# Side-chain chemistry at the interface of a minibinder and a Thermoprotei nucleotidyltransferase

The site considered here asks a binder to accommodate several kinds of chemistry at once. On the target, a nucleotidyltransferase from Thermoprotei, a helix bearing basic and aromatic side chains lies near a group of aspartates, a β-strand and a partly aromatic loop. A 94-residue minibinder must cover this mixed surface while offsetting the cost of taking its polar groups out of water. Nothing here has been assayed: the structures and all effects on binding are computed.

Target sequence: MAQTKEILKKIKKIILKVADEYGVEIDRIILFGSRARGDFEEHSDWDLLVVVKGHMNVKRKRELWYEIYRRINLPLDLLIVSYDDFERNRESVGFIYRYAIAEGRII

Starting binder sequence: MKKREIPVGKAIRKFILYLYKNGKKLTKKQIDILKKIIIENAPDKEAFKEYLDGKDIDDLDIDEFYDFVFSSLPSPFLKGKKIDFEELKKLLLQ

In silico complex, binder last:
Amino acid sequence: MAQTKEILKKIKKIILKVADEYGVEIDRIILFGSRARGDFEEHSDWDLLVVVKGHMNVKRKRELWYEIYRRINLPLDLLIVSYDDFERNRESVGFIYRYAIAEGRII
Amino acid sequence: MKKREIPVGKAIRKFILYLYKNGKKLTKKQIDILKKIIIENAPDKEAFKEYLDGKDIDDLDIDEFYDFVFSSLPSPFLKGKKIDFEELKKLLLQ
């Protein structure tokens, strides 16, 4: 419980630092999945949806994606989406975003 | 050895991460195999066209494929679909 809060603070700090190094502004970070619901197991992934402001070409998205994984030594599953795509599709049952919003929390 | 299945989208990202840790990128052959796996695990081929602005998965170039994987998978299209990561890895590295 205190450990989870400290882990999330560390995750957020690392993501914001990497984003800043890439000249990318973060809109929000949503923790979702079992760790947000509270039904996780010891080895469960930390499921994260990172919403970035502005446009990011796929090459930069891949580089940002990998660099975050390199710096976070946890079982991580990371999604990165632009703010515009997130907002356009947040109500759609065809996208994961609706489910991440419903069960998740902003960290 | 214990067999462990994980969601298809997580498995694909896990394989990409494995390649990157070894200084490698997906090959064209690997992308084609992954596209087939996604299609075979979807309820139907048309489900992805609505998401992909009318494109077939087979028509995605490498950049579009990566964007699809990083932004959308796991997708509700693949809800409940799992794959053994070690079997996937063997298939892609053969």

Each variant carries one edit and is compared with the parent sequence, meaning the best design up to that point.

## The fourth helix and the loop beyond it

For the binder in complex with the target, p.Asp67Phe is predicted to be a strongly affinity-reducing change. Asp67, in the binder's fourth helix, forms a salt bridge with target Lys61. Phenylalanine packs against target Asp85 and Phe95 instead, and binder Ser71 loses its hydrogen bonds to the target's Ile80 backbone and Tyr97. The new packing appears to be poor compensation for these polar interactions.

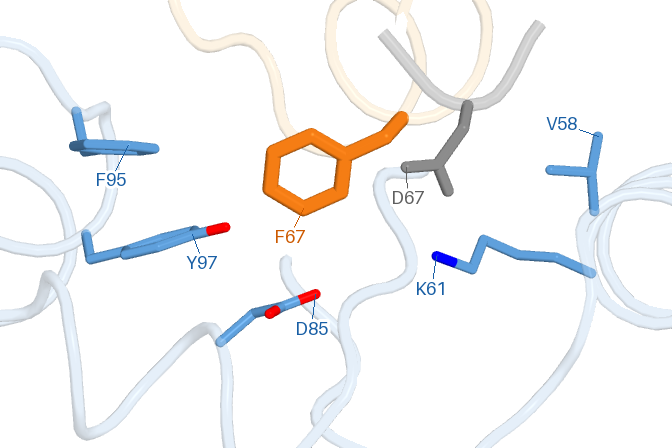
The p.Asp67Phe edit, with the old side chain in gray, the new one in orange and target residues, including Lys61, Asp85 and Phe95, in blue. Here and below, any dashes link polar atoms that lie close in one sampled model; some don't hold up in repeat predictions, and the text doesn't count them.

With p.Phe77Tyr, the modelled affinity of the binder for the target stays about where it was. Either ring at this loop position rests on target Gly94, and the added hydroxyl finds no evident partner. Elsewhere, binder Leu17 loses contact with target Tyr66 at little apparent cost. The parent keeps phenylalanine.

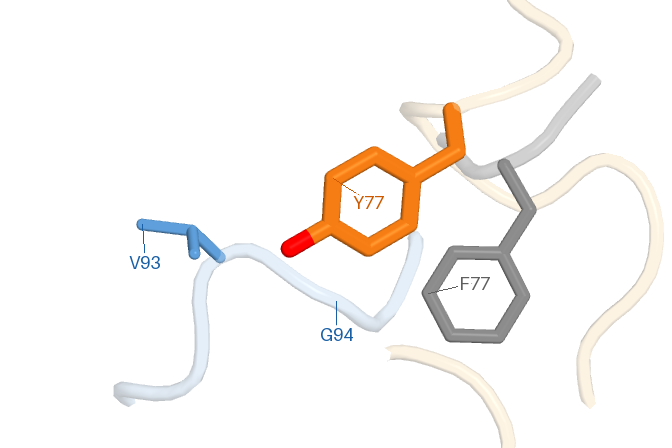
The p.Phe77Tyr edit beside target Val93 and Gly94.

## The first helix

When placed in the parent sequence, p.Leu17Ile leaves predicted binding essentially unchanged. Leu17, in the binder's first helix, lies against target Trp65, Tyr66 and Tyr69, and isoleucine reaches the same rings. This aromatic surface seems indifferent to where the aliphatic side chain branches, and leucine is retained.

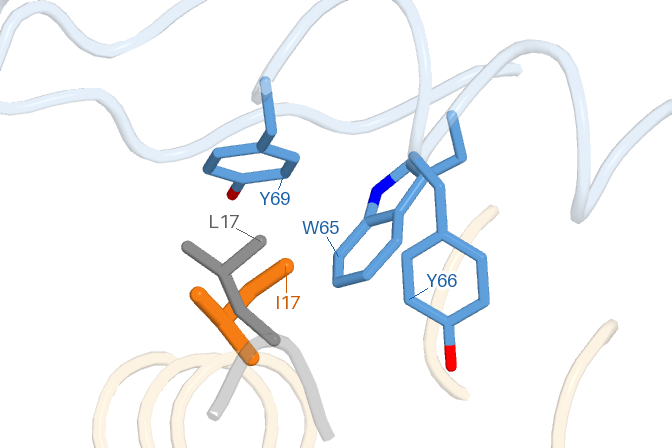
The p.Leu17Ile edit with target Trp65, Tyr66 and Tyr69.

The p.Lys10Glu variant is computed to bind the target far more weakly. Binder Lys10 forms salt bridges with target Asp45 and Asp47 and packs against target Asp77. Glutamate preserves that packing but brings a negative charge close to all of these carboxylates, and binder Leu17 loses target Tyr66. Exchanging attraction for repulsion is the likely cause of the decline.

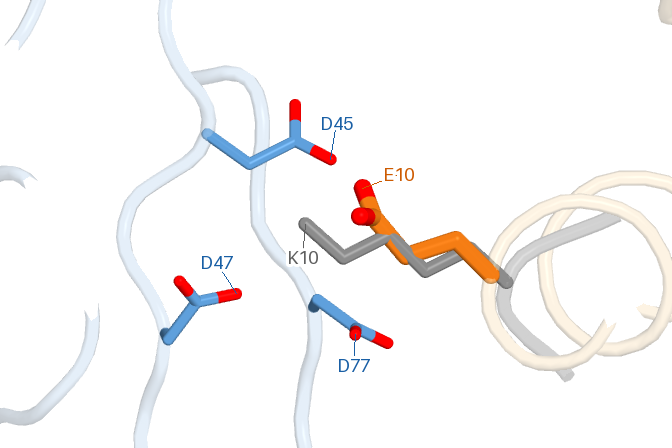
The p.Lys10Glu edit with target Asp45, Asp47 and Asp77.

With p.Arg13Ile, predicted affinity falls sharply. Binder Arg13, one turn along the helix, packs on target Trp65 and Leu79 and pairs its charge with target Asp77. Isoleucine contacts Trp65 and Tyr69 but gives up Leu79 and the salt bridge. Among other shifts, binder Asp63 loses its ion pair with target Arg62. A short, uncharged side chain apparently cannot serve the hydrophobic and acidic surfaces together.

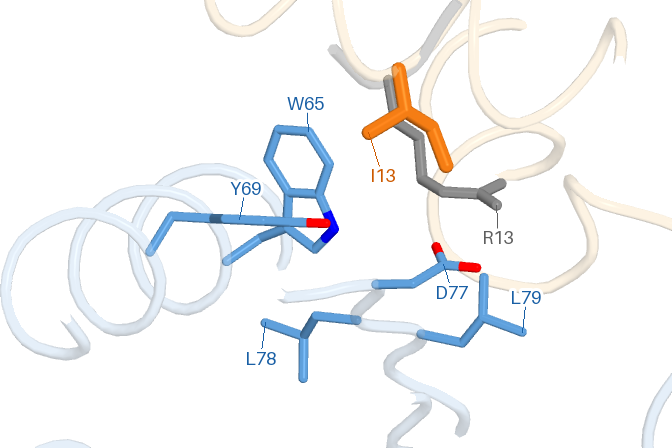
The p.Arg13Ile edit with target Trp65, Tyr69, Asp77 and Leu79.

Introducing p.Lys21Ile leaves modelled binding much as it was. Binder Lys21 only grazes target Tyr66, and isoleucine makes no persistent contact with the target. Binder Leu17 again parts from that tyrosine. Position 21 seems too peripheral to matter much, and the parent is unchanged.

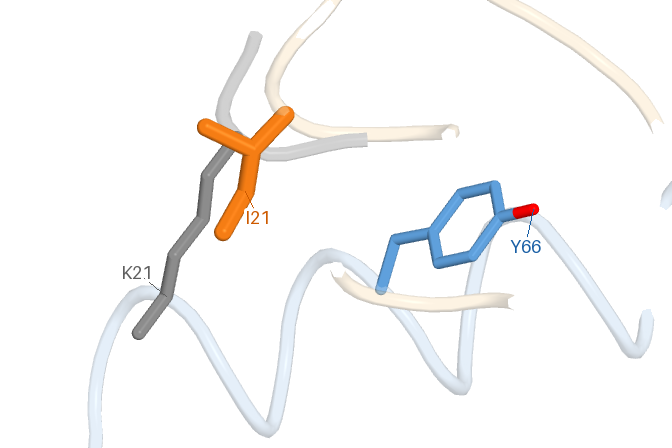
The p.Lys21Ile edit near target Tyr66.

## Position 70 and the first strand

In the complex, p.Phe70Ile is predicted to be an affinity-enhancing change. Phe70, in the binder's fourth helix, packs against target Arg62 and Trp65 while its backbone hydrogen-bonds to that of target Ile80. Isoleucine keeps these interactions and also packs on target Lys61. A compact, β-branched side chain may fit better between the target's helix and strand. This variant becomes the parent sequence.

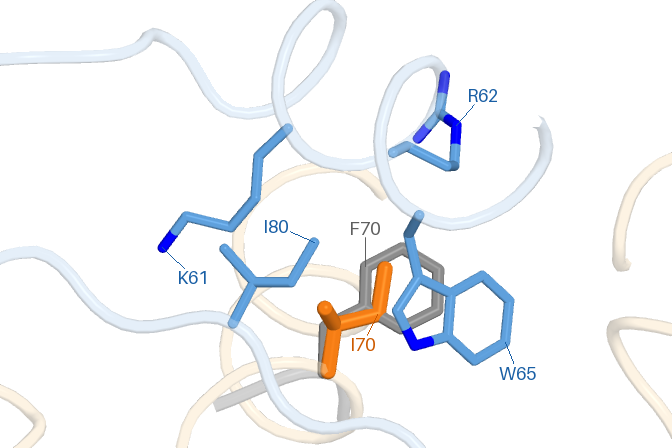
The p.Phe70Ile edit with target Lys61, Arg62, Trp65 and Ile80.

With p.Ile70Leu, the expected affinity stays close to that of the new parent. Leucine keeps target Arg62, Trp65 and the backbone bond to Ile80, but not Lys61. Binder Asp67 also leaves target Val58 and approaches the like-charged target Asp85. The tolerance of leucine suggests that moderate size and aliphatic character matter more than β-branching or the Lys61 contact. Isoleucine stays.

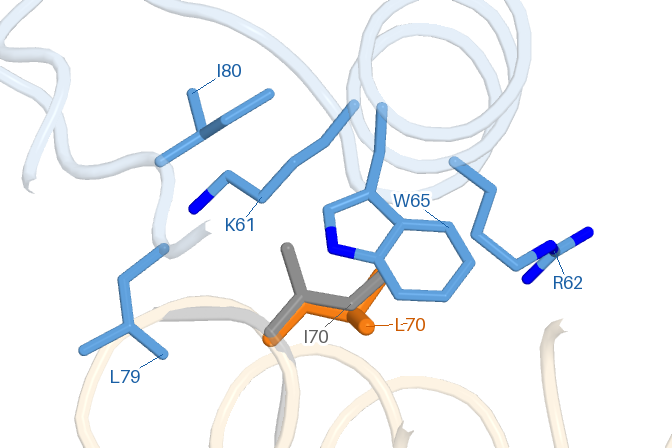
The p.Ile70Leu edit with target Lys61, Arg62, Trp65 and Ile80.

Placed in the parent sequence, p.Ile6Tyr favorably shifts predicted binding to the target. Neither residue at this position in the binder's first strand makes a sustained target contact. Elsewhere, binder Lys14 gains a salt bridge with target Asp45 and binder Lys10 packs on the same aspartate, while binder Ser72 loses target Phe95. Tyrosine may act indirectly by adjusting the first helix, although the contacts do not establish how. The edit is carried forward alongside Ile70.

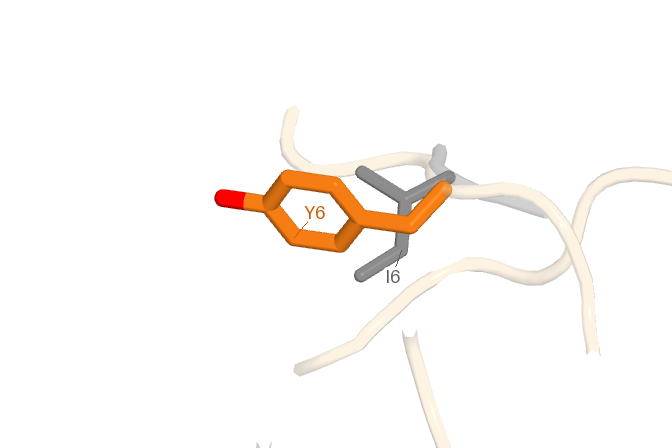
The p.Ile6Tyr edit, with no target residue near enough to be drawn.

## Along the target's helix

The p.Tyr66Arg variant is modelled as an affinity-reducing change. The binder's own Tyr66, in its fourth helix, packs against target Arg62. Arginine retains that contact but sets one positive charge beside another, while binder Ile70 loses target Arg62 and binder Leu17 loses target Tyr66. Repulsion plausibly loosens a region that a neutral ring covers without penalty.

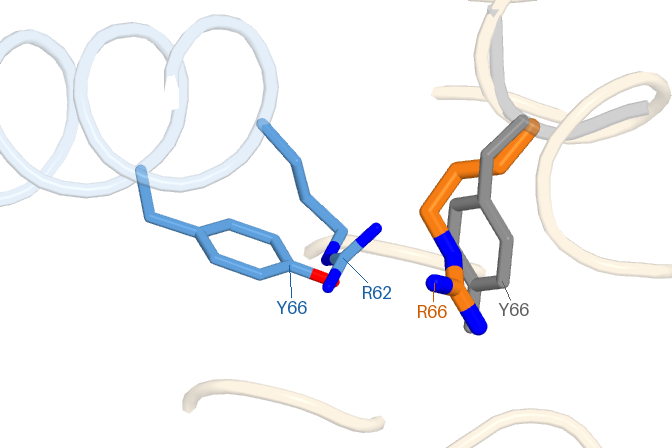
The binder's p.Tyr66Arg edit with the target's Arg62 and Tyr66.

With p.Leu17Val, computed affinity remains about the same. The shorter side chain still meets target Trp65 and Tyr69 but no longer target Tyr66, and binder Pro76 gains a contact with target Val93. As earlier variants also suggest, the contact between position 17 and Tyr66 seems dispensable. Leucine remains in the parent.

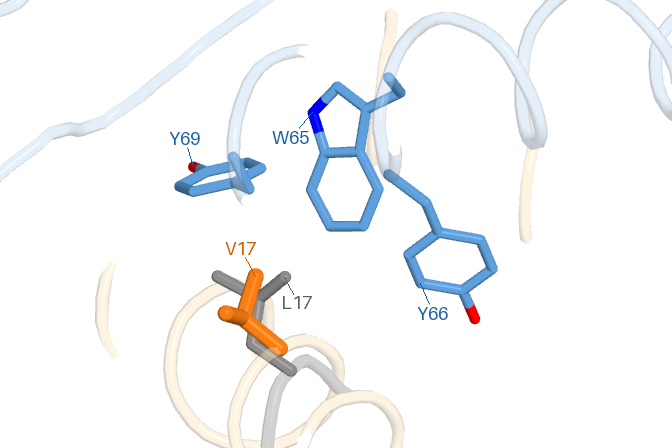
The p.Leu17Val edit with target Trp65, Tyr66 and Tyr69.

When introduced into the parent, p.Tyr20Asp leaves predicted binding roughly where it was. Tyr20, in the binder's first helix, hydrogen-bonds to target Arg62 in the starting design, but in the current parent it simply packs on target Tyr66. Aspartate keeps this packing and adds a salt bridge with target Arg70. The ion pair may do no more than offset desolvation and the loss of the ring, and the edit is not adopted.

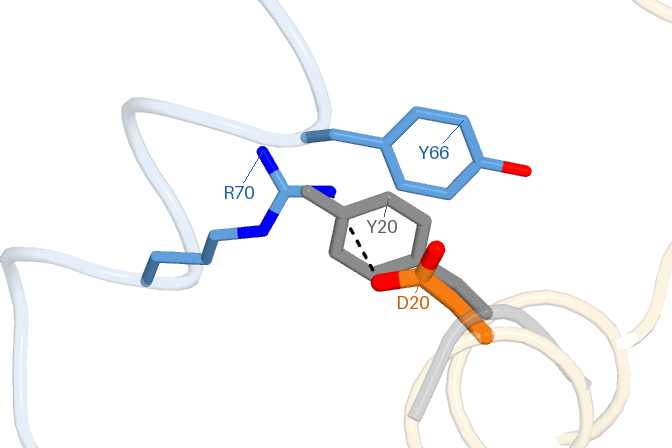
The p.Tyr20Asp edit with target Tyr66 and Arg70.

## Across the strand and its flanks

For the bound complex, p.Ser71Leu is predicted to be a strongly affinity-reducing change. Ser71, in the binder's fourth helix, hydrogen-bonds to target Lys61 and the target's Ile80 backbone, and through its own backbone to target Tyr97. Leucine replaces all of this with packing on Ile80. The backbone bond between binder Ile70 and target Ile80 also disappears, as does the packing of binder Lys10 on target Asp45. A bulky group without a hydroxyl probably disrupts the close approach that this network requires.

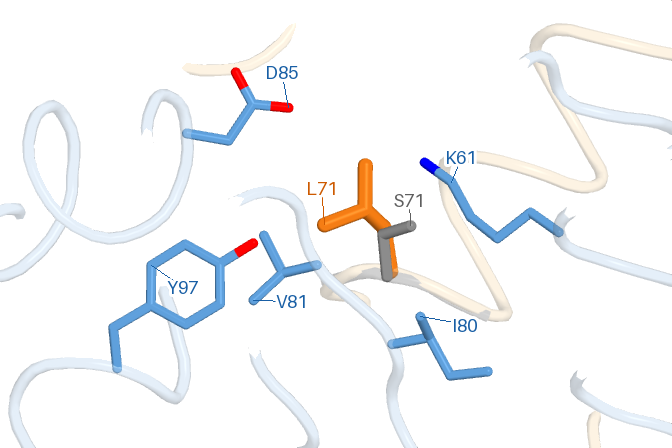
The p.Ser71Leu edit with target Lys61, Ile80, Val81 and Tyr97.

With p.Asp67Thr, the modelled affinity falls. In the current parent, binder Asp67 packs on target Val58 as well as pairing with target Lys61. Threonine scarcely reaches either, and binder Leu17 loses target Tyr66. Both replacements tried here remove the salt bridge and weaken predicted binding, which suggests that the carboxylate matters and that polarity alone is insufficient.

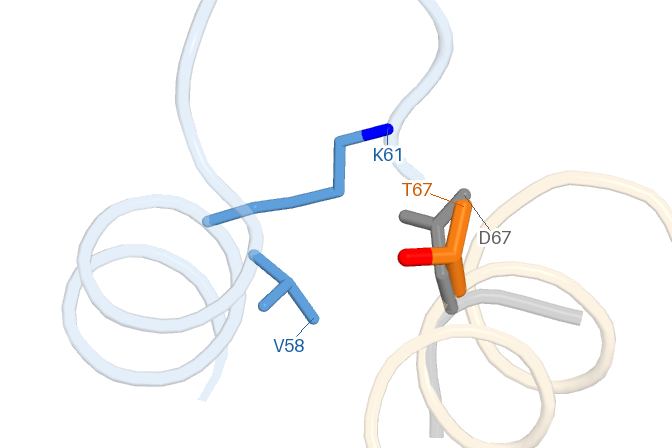
The p.Asp67Thr edit with target Val58 and Lys61.

Placing p.Arg13Phe in the parent sequence shifts predicted binding unfavorably, and by a wide margin. Phenylalanine preserves the packing on target Trp65 and Leu79 but cannot pair with target Asp77. Salt bridges from binder Lys10 to target Asp47 and from binder Lys14 to target Asp45 also vanish, although binder Ser71 and Ser72 gain packing on target Val81 and Phe95, respectively. Taken with the isoleucine variant, this points to arginine's charge as the feature that packing cannot replace.

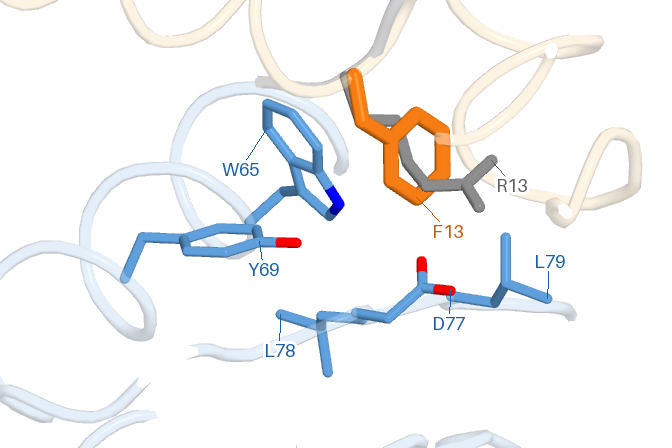
The p.Arg13Phe edit with target Trp65, Asp77 and Leu79.

The p.Tyr20Asn variant is computed to be a nearly affinity-neutral change. Asparagine packs on target Tyr66 as tyrosine does, without the salt bridge made by aspartate. Since aromatic, acidic and amide side chains fare alike, binder position 20 seems permissive. Tyrosine is kept.

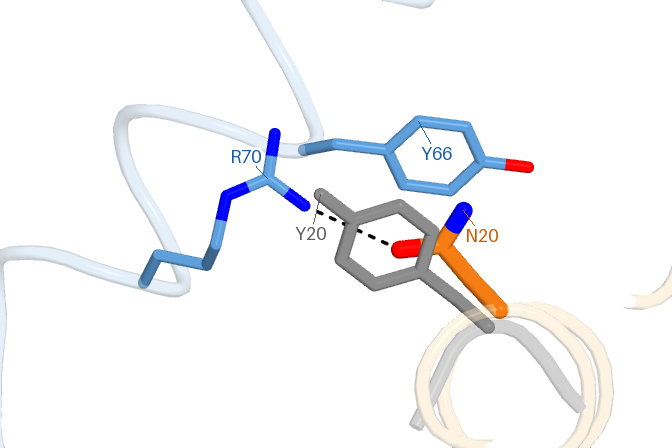
The p.Tyr20Asn edit with target Tyr66 and Arg70.

With p.Lys25Trp, the predicted affinity of the binder falls. Lys25, in a binder loop, lies near the like-charged target Arg62. Tryptophan removes that repulsion and packs on the arginine, while binder Lys10 loses its packing on target Asp45. The local exchange looks favorable, so the contacts do not readily explain the decline. Lysine is retained.

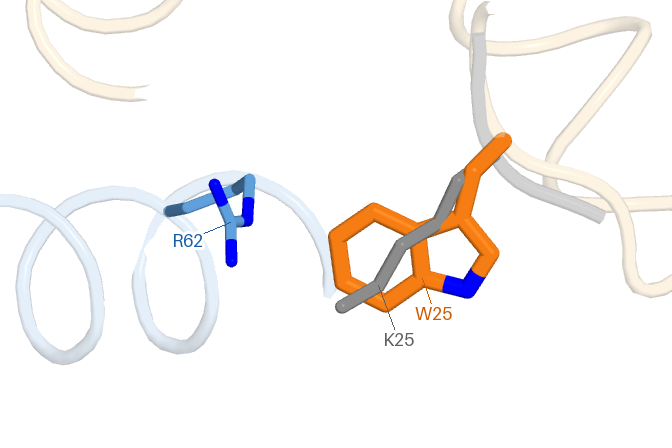
The p.Lys25Trp edit beside target Arg62.

## The interface as a whole

The best design combines p.Phe70Ile and p.Ile6Tyr. It is predicted to bind far better than the starting design, and its interface is modelled with confidence.

Final binder sequence: MKKREYPVGKAIRKFILYLYKNGKKLTKKQIDILKKIIIENAPDKEAFKEYLDGKDIDDLDIDEFYDFVISSLPSPFLKGKKIDFEELKKLLLQ

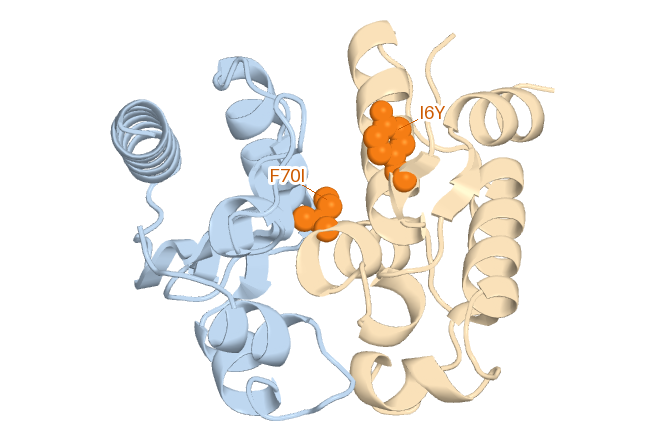
The whole final complex, with the target in pale blue, the binder in pale orange and the side chains that differ from the start as orange spheres.

The predictions favor a binder that matches this target's charges closely. Its first helix should present positive side chains to the aspartates: Lys10 to target Asp45 and Asp47, and Arg13 to target Asp77 while also packing on Trp65 and Leu79. Binder Lys14 supports these by pairing with Asp45. The fourth helix should offer a carboxylate at position 67 for target Lys61, a small hydrogen-bonding residue at 71 for Lys61 and the Ile80 backbone, and a neutral ring at 66 against target Arg62.

Among the hydrophobic contacts, the models favor isoleucine or leucine at binder position 70 and accept leucine, isoleucine or valine at 17. Tyrosine is preferred to isoleucine at 6, apparently for indirect reasons, while positions 20, 21 and 77 tolerate the replacements tried. The predictions argue against introducing like charges at 10 or 66, placing tryptophan at 25, and trading the salt bridges or hydrogen bonds of 13, 67 and 71 for hydrophobic packing.